Fitting a nanobody to a C2H2-type domain-containing protein

How does a binder cover a greasy patch while accommodating the charges around it? That is the problem posed by this site on a C2H2-type domain-containing protein from Nitrososphaerota, where a helix and a strand display methionines and alanines alongside arginine, lysine and glutamate. The structures and binding effects described here may be plausible, but they are computed, not measured.

Target sequence: MELIRIRLNWRENATRLAAKLMERLAPLAIMPVIKHSEIVLDDTSAAEKPQLNQLYNLIPTLLRESGISYRSIRVFRDRIEVDDRKPARLSAEPELFICPHCGFVTPYEEEYWNHVKIHYIGF

Starting nanobody: EVQLVESGGGQVETGGSLRLSCQASGSISSILNVAWFRQRPGKEREFVATISIGNGYATYGSSVKGRFTISRDNAKSTVYLQMNSLKPEDTAVYYCYALLKYGSSWGQGTQVTVSS

Structure prediction before any mutation:
Amino acid sequence: MELIRIRLNWRENATRLAAKLMERLAPLAIMPVIKHSEIVLDDTSAAEKPQLNQLYNLIPTLLRESGISYRSIRVFRDRIEVDDRKPARLSAEPELFICPHCGFVTPYEEEYWNHVKIHYIGF
Amino acid sequence: EVQLVESGGGQVETGGSLRLSCQASGSISSILNVAWFRQRPGKEREFVATISIGNGYATYGSSVKGRFTISRDNAKSTVYLQMNSLKPEDTAVYYCYALLKYGSSWGQGTQVTVSS
């Protein structure tokens, strides 16, 4: 039985993300379980197994809601790897990305680049 | 390590109400979310409701939304399930579940029987 895993660098971020995953996935009987900085999705009671692409689309929203800054999200056959930054509570200086075109501000590098690209649409 | 004990089950008439309690003991500071599940005879476990211990945000299964309310009392390390407008279809063993900072925990269950 192959369970999907979501791997992070920081245990505090994994804890925060798992709590948000519980809110969204428990109604589907998909239960996150935290092991160190990895979240295992227990789907033994689920009618439908979680799909990697659906998780990939959901996770950026949950990272933002959890206040988790990250560099990238990568998808593998049986896991998603989040390259999260050190939790803000453990950091003295928050990292902010400011769009030079409109002043949009985010602590999330991937969100920043996705936003900045809209200024170059039609290229 | 966290132990969960459910209580408050019993027999009630259709349209009646019950309140289930899930009391936690052990390393209770590790609890992130608590959920209620139920299992009808011959059926798989079904999600009922969940609550985040930190901020109190609650989510409900479609079959119970509007009738059941999950709540927490962090001072008593207890999560409640208030069940109103009970129907025979709500007859099941109700299980408490906790997502922990490391791992998870299930209670042993409490029987709820709703008679016609």
């Amino acid at each position: 039985m192959e369970l999907i895993r979501i791997r992070l660098n920081w245990r505090e971020n994994a804890t925060r993300l798992a709590a948000k995953l519980m809110e969204r996935l428990a109604p589907l009987a998909i239960m996150p379980v935290i092991k160190h900085s990895e979240i295992v999705l227990d789907d033994t009671s689920a009618a439908e197994k979680p799909q990697l692409n659906q998780l990939y689309n959901l996770i950026p929203t949950l990272l933002r809601e959890s206040g988790i800054s990250y560099r990238s999200i990568r998808v593998f056959r049986d896991r998603i790897e989040v390259d999260d930054r050190k939790p803000a509570r453990l950091s003295a200086e928050p990292e902010l990305f400011i769009c030079p075109h409109c002043g949009f501000v985010t602590p999330y590098e991937e969100e920043y680049w996705n936003h900045v690209k809209i200024h170059y649409i039609g290229f | 390590e966290v132990q969960l004990v459910e209580s408050g089950g019993g027999q009630v008439e259709t349209g009646g109400s019950l309140r289930l309690s899930c009391q936690a003991s052990g390393s209770i500071s590790s609890i992130l979310n608590v959920a209620w599940f139920r299992q009808r005879p011959g059926k798989e476990r079904e999600f009922v409701a969940t609550i985040s211990i930190g901020n109190g945000y609650a989510t409900y299964g479609s079959s119970v939304k509007g009738r059941f309310t999950i709540s927490r009392d962090n001072a008593k390390s207890t999560v409640y399930l208030q069940m109103n407008s009970l129907k025979p279809e709500d007859t099941a063993v109700y299980y408490c579940y906790a997502l922990l900072k490391y791992g998870s925990s299930w209670g042993q269950g409490t029987q709820v029987t709703v008679s016609s």

Numbering is sequential along each chain, not by an antibody scheme. At the start, binder Leu32, Asn33 and Tyr57 lie against the target helix, Tyr97 and Leu99 span helix and strand, and Gly103 makes a backbone hydrogen bond with target Ile34. In the binder's framework, Phe37 meets target Met31, and Phe47 meets target Ala26 and Pro27. Every edit is made to the parent, meaning the best nanobody so far.

Problem. Tyrosine 102 to glutamate replaces a CDR3 ring that rests against target Lys35. What does an acid do here?

Solution. The mutant is more likely to bind, by the model, and becomes the parent. Glu102 still touches target Lys35, and adds a salt bridge to target Arg11 and a hydrogen bond to the backbone of target His36. A negative charge probably suits this basic corner.

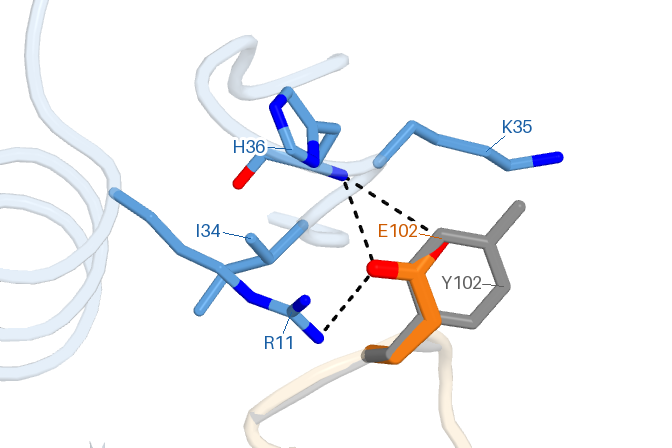
Tyrosine 102 to glutamate, with the old side chain overlaid in gray, the new one in orange, and target Arg11, Ile34, Lys35 and His36 in blue. In every panel, a dashed line is a polar contact in that particular model; the description keeps to bonds found in a majority of the models.

Problem. Threonine 50 to tyrosine enlarges a CDR2 residue that only grazes target Met22. How does the extra bulk fare?

Solution. It is expected to reduce affinity. The ring reaches target Met22 and Glu23, but the nanobody shifts, suggesting that making room disturbs the fit.

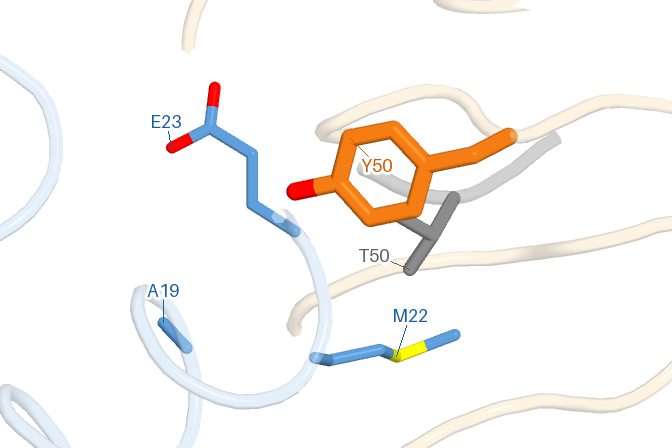
Threonine 50 to tyrosine, with target Ala19, Met22 and Glu23.

Problem. Asparagine 33 to phenylalanine comes with glutamate 102 to serine. The asparagine, in CDR1, sits on target Ala19 and Met22, while the glutamate pairs with target Arg11. What follows?

Solution. By the model, binding is far less likely. Phe33 adds contact with target Glu23, but Ser102 loses the salt bridge and hydrogen bond, and the binder moves. Either edit could be responsible.

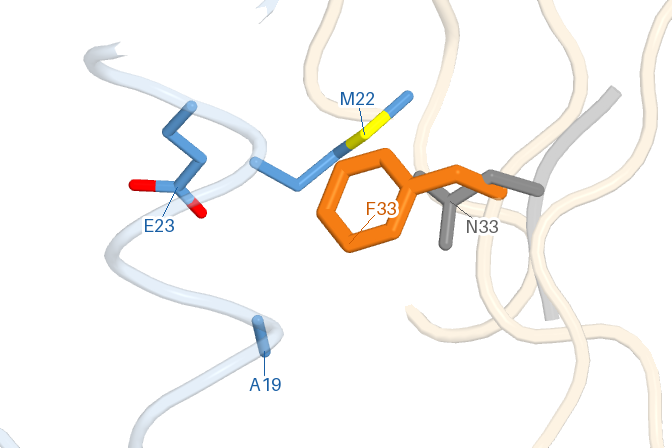
Asparagine 33 to phenylalanine, with target Ala19, Met22 and Glu23.

Problem. Leucine 100 to isoleucine alters a CDR3 residue that scarcely reaches target Ile34. Does the isomer matter?

Solution. This mutant is less likely to bind, by the model. Ile100 makes the same faint contact, so the contacts leave the result unexplained.

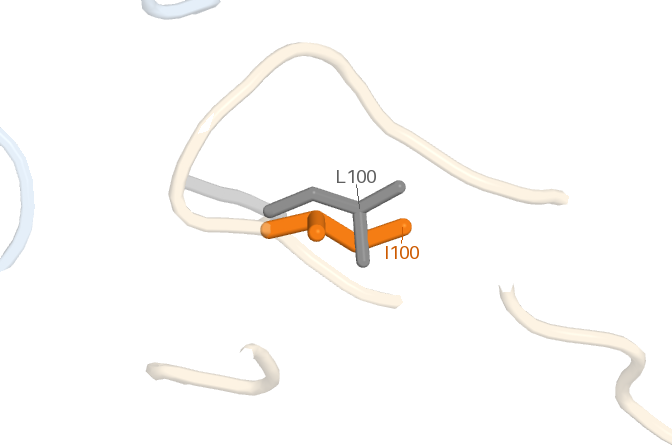
Leucine 100 to isoleucine, with no target residue close enough to draw.

Problem. Leucine 100 to serine and glutamate 102 to aspartate shorten the residue skimming target Ile34 and the acid paired with target Arg11. What is the effect?

Solution. The pair is expected to reduce affinity. Asp102 keeps the salt bridge but lets go of target Lys35 and His36, the binder shifts, and Gly103 loses its backbone bond. The shorter acid may lack reach, though the serine could also contribute.

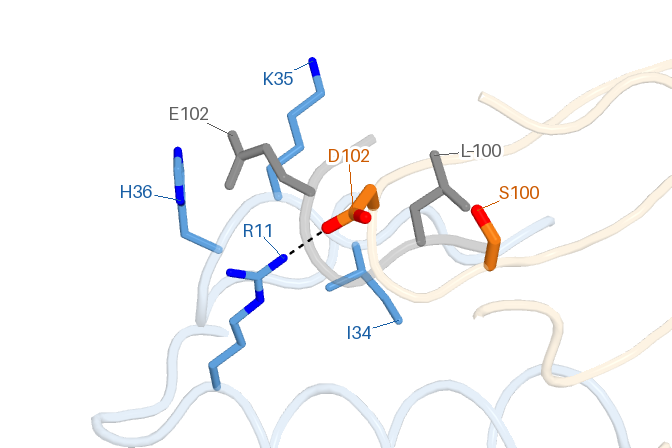
Glutamate 102 to aspartate and leucine 100 to serine, with target Arg11, Ile34, Lys35 and His36.

Problem. Tyrosine 97 to aspartate joins serine 104 to threonine in CDR3. The tyrosine covers target Met22 and Met31, and the serine brushes target Val33. How does this mutant compare?

Solution. It is far less likely to bind, by the model, and cannot be placed reliably. Putting a charge against two methionines is a plausible cause, although the edits are not separated.

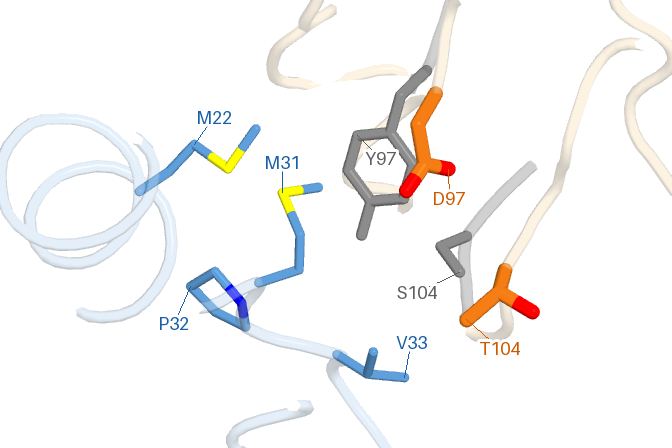
Tyrosine 97 to aspartate and serine 104 to threonine, with target Met22, Met31, Pro32 and Val33.

Problem. Tyrosine 97 to tryptophan widens the ring on those methionines, while isoleucine 31 to methionine changes a CDR1 residue with no lasting target contact. What results?

Solution. Together they are expected to reduce affinity. Trp97 keeps both methionine contacts and binder Met31 finds no steady partner. Binder Ser104 and Trp106 gain contacts, but Asn33 loses target Ala19 and Leu99 loses target Pro32, perhaps because the larger ring redistributes the packing.

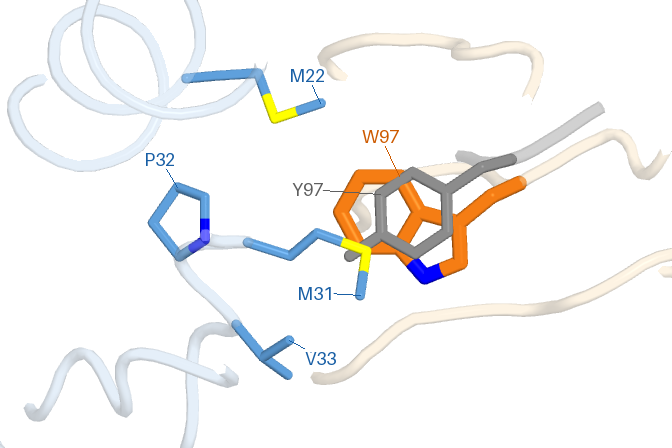
Tyrosine 97 to tryptophan, with target Met22, Met31, Pro32 and Val33.

Problem. Isoleucine 53 to leucine changes a CDR2 contact with target Tyr108, and serine 104 to aspartate changes a glancing one with target Val33. Which way does the prediction go?

Solution. Binding becomes much less likely, by the model, and no dependable arrangement emerges. An acid may be unwelcome beside valine, but neither edit is tested alone.

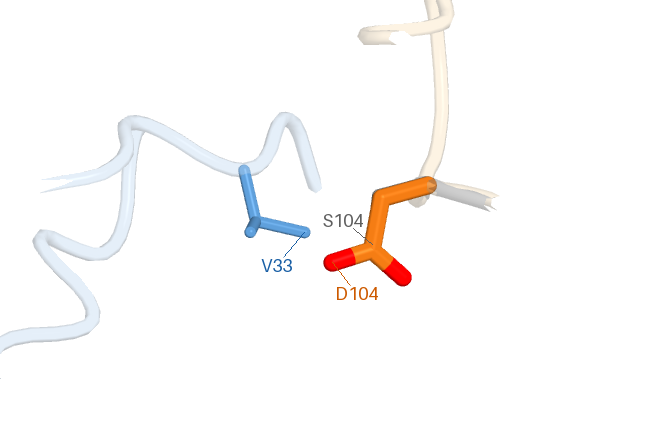
Serine 104 to aspartate, overlaid on the parent's pose, with target Val33.

Problem. Leucine 99 to phenylalanine puts a ring where CDR3 nestles among target Ala18, Met22, Pro32 and Ile34. How does this nonpolar pocket respond?

Solution. The edit is expected to reduce affinity sharply, and the binder's position becomes uncertain. The pocket probably fits leucine too closely to accept a ring.

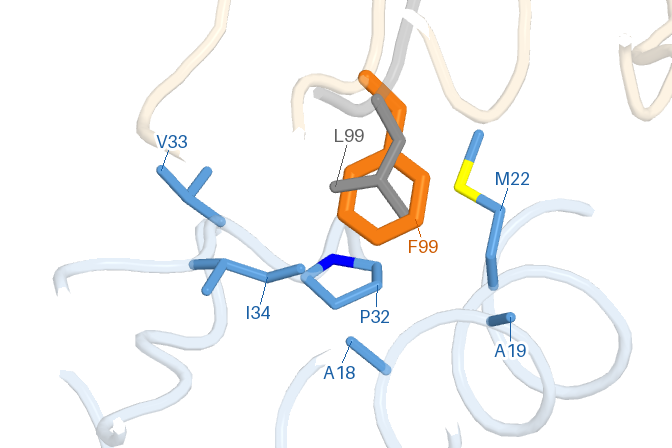
Leucine 99 to phenylalanine, with target residues including Ala18, Met22, Pro32 and Ile34.

Problem. Serine 29 to asparagine accompanies leucine 32 to methionine in CDR1. The serine has no steady partner, and the leucine leans on target Thr15. What happens?

Solution. The mutant is much less likely to bind, by the model. Asn29 stays unengaged, while Met32 keeps target Thr15 and reaches target Ala19, which binder Asn33 gives up. That exchange may be costly.

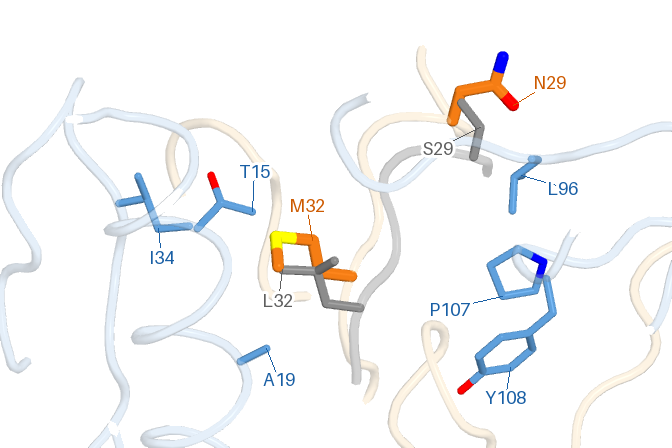
Leucine 32 to methionine and serine 29 to asparagine, with target residues including Thr15 and Ala19.

Problem. Leucine 32 to valine shortens the side chain on target Thr15. What does this single edit do?

Solution. It is expected to reduce affinity. Val32 touches target Thr15 and Ala19, but binder Asn33 again loses that alanine, and Phe37 loses target Ala29. Leucine may be better at keeping its neighbour seated.

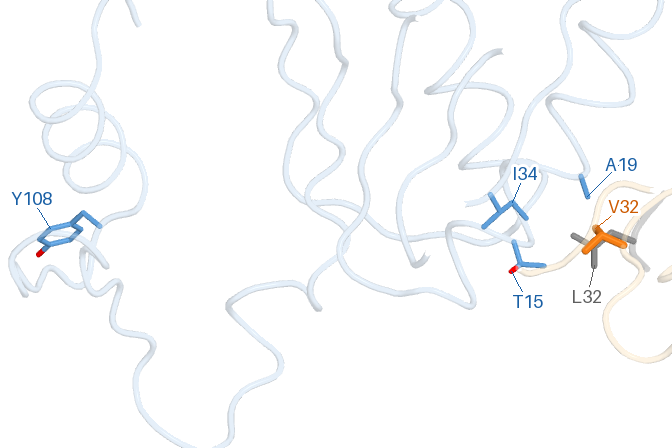
Leucine 32 to valine, with target Thr15, Ala19, Ile34 and Tyr108.

Problem. Lysine 101 to tyrosine comes with glutamate 102 to leucine. The lysine skims several target residues, including Arg11 and Thr15, and the glutamate holds the salt bridge. How does CDR3 fare without these charges?

Solution. By the model, this mutant is far less likely to bind. Tyr101 settles on target Thr15 and Leu102 on target Lys35, but the binder moves. Losing the glutamate's polar bonds probably contributes.

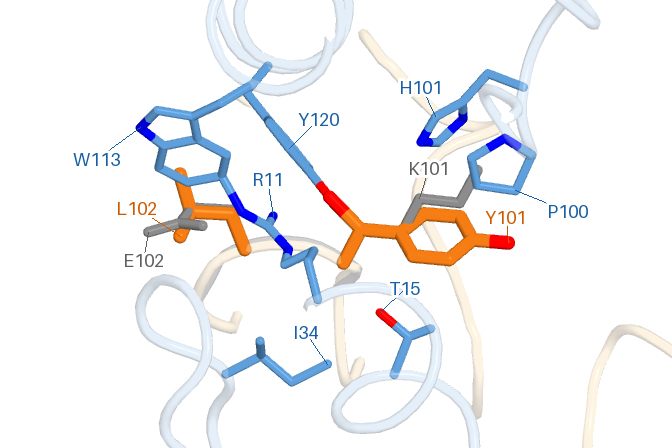
Lysine 101 to tyrosine and glutamate 102 to leucine, with the parent overlaid and target residues including Arg11, Thr15 and Ile34.

Problem. Leucine 100 to methionine puts an unbranched chain at the marginal contact with target Ile34. What does flexibility bring?

Solution. The edit is expected to reduce affinity. Met100 remains marginal, and Tyr97 gains a hydrogen bond to the backbone of target Pro32, but Glu102 loses its salt bridge. Position 100 may act indirectly, through loop shape.

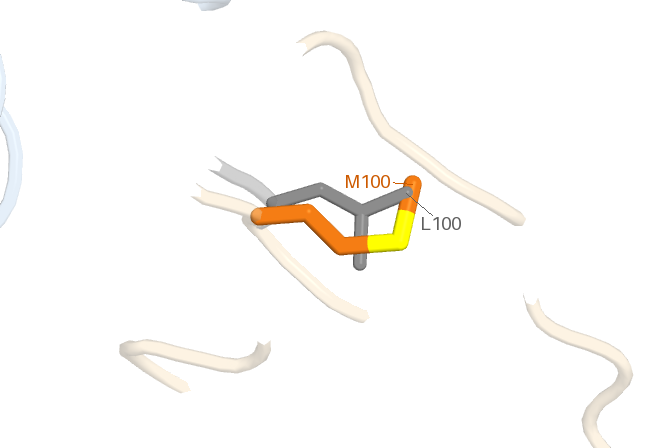
Leucine 100 to methionine, with no target residue close enough to draw.

Problem. Alanine 35 to phenylalanine extends a CDR1 residue that only just reaches target Met22. What comes of offering the methionine a ring?

Solution. Binding is far less likely, by the model, with no trustworthy placement. There is probably too little space.

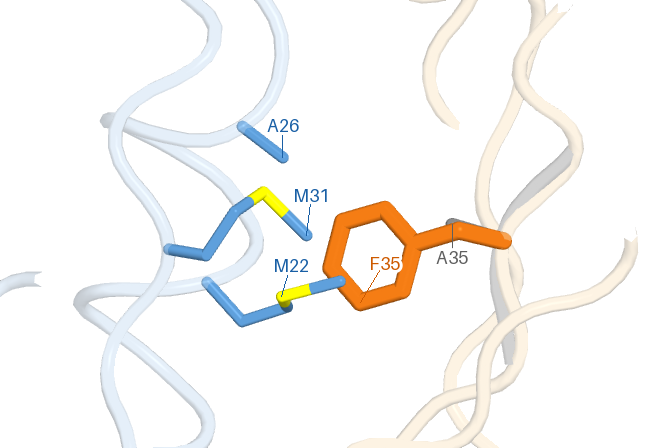
Alanine 35 to phenylalanine, overlaid on the parent's pose, with target Met22, Ala26 and Met31.

Problem. Tyrosine 57 to glycine removes a CDR2 ring lying on target Glu23, while leucine 99 to tyrosine adds one in the pocket beside target Met22. What is the balance?

Solution. The pair is expected to reduce affinity greatly, and the binder has no reliable position. Crowding at 99 would agree with the phenylalanine result, though losing Tyr57 may matter too.

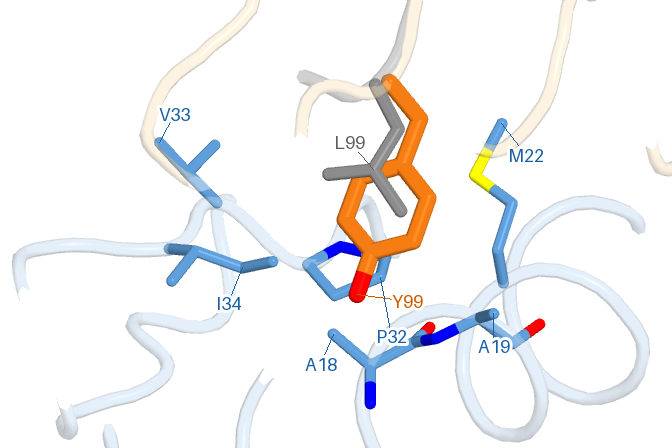
Leucine 99 to tyrosine, overlaid on the parent's pose, with target residues including Ala18, Met22, Pro32 and Ile34.

Problem. Asparagine 33 to lysine puts a positive charge on the residue touching target Ala19 and Met22, near target Glu23. How does it fare?

Solution. The mutant is much less likely to bind, by the model. Lys33 keeps both contacts and forms a salt bridge with target Glu23, but Leu99 loses target Pro32. The ion pair may not repay the cost of fitting a longer, charged chain against nonpolar surface.

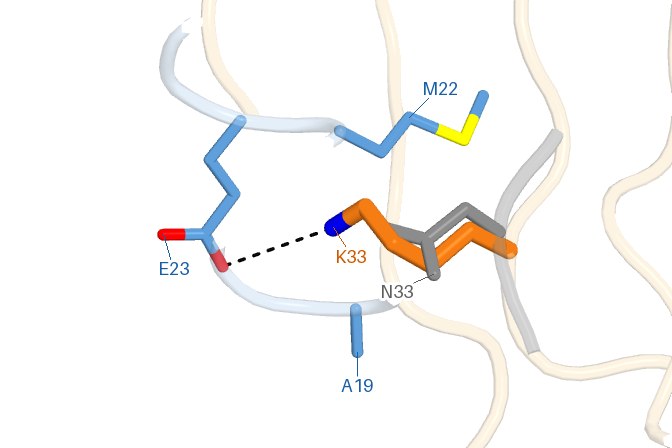
Asparagine 33 to lysine, with target Ala19, Met22 and Glu23.

Problem. Isoleucine 28 to valine trims a CDR1 residue with no steady contact, and serine 52 to asparagine lengthens a CDR2 residue grazing target Glu23. What follows?

Solution. These edits are expected to enhance affinity, and both are kept. Val28 remains unengaged, while Asn52 makes a hydrogen bond to target Glu23. The amide's extra reach is the likeliest explanation, although neither edit is isolated.

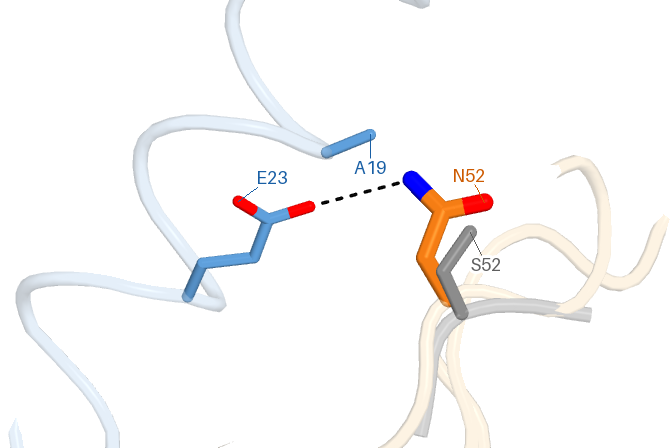
Serine 52 to asparagine, with target Ala19 and Glu23.

The best design combines isoleucine 28 to valine, serine 52 to asparagine and tyrosine 102 to glutamate. By the model, it is far more likely to bind than the starting nanobody, and its interface is predicted with confidence.

Final sequence: EVQLVESGGGQVETGGSLRLSCQASGSVSSILNVAWFRQRPGKEREFVATINIGNGYATYGSSVKGRFTISRDNAKSTVYLQMNSLKPEDTAVYYCYALLKEGSSWGQGTQVTVSS

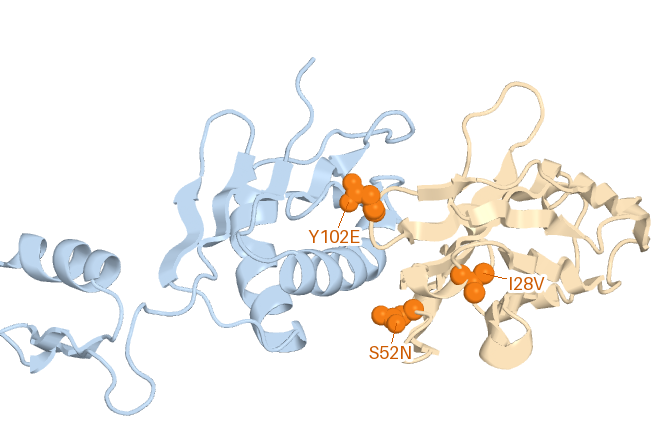
The whole complex, with the target in pale blue, the binder in pale orange and the edited side chains as orange spheres.

Against this target, the predictions favor a close-fitting nonpolar centre with polar partners at its rim. In the centre, they favor binder Tyr97 over target Met22 and Met31, Leu99 between helix and strand, and Leu32 and a compact, neutral Asn33 on the helix. Binder Phe37, Phe47, Tyr57 and the Gly103 backbone bond complete the modelled footprint. At the rim, they favor glutamate at 102 for target Arg11, Lys35 and His36, and probably an amide at 52 for target Glu23. They also favor keeping binder Leu100, despite its minimal contact. They disfavor rings at binder positions 35, 50 and 99, lysine at 33 and probably an acid at 97, and they suggest that a new contact is seldom worth disturbing the existing fit.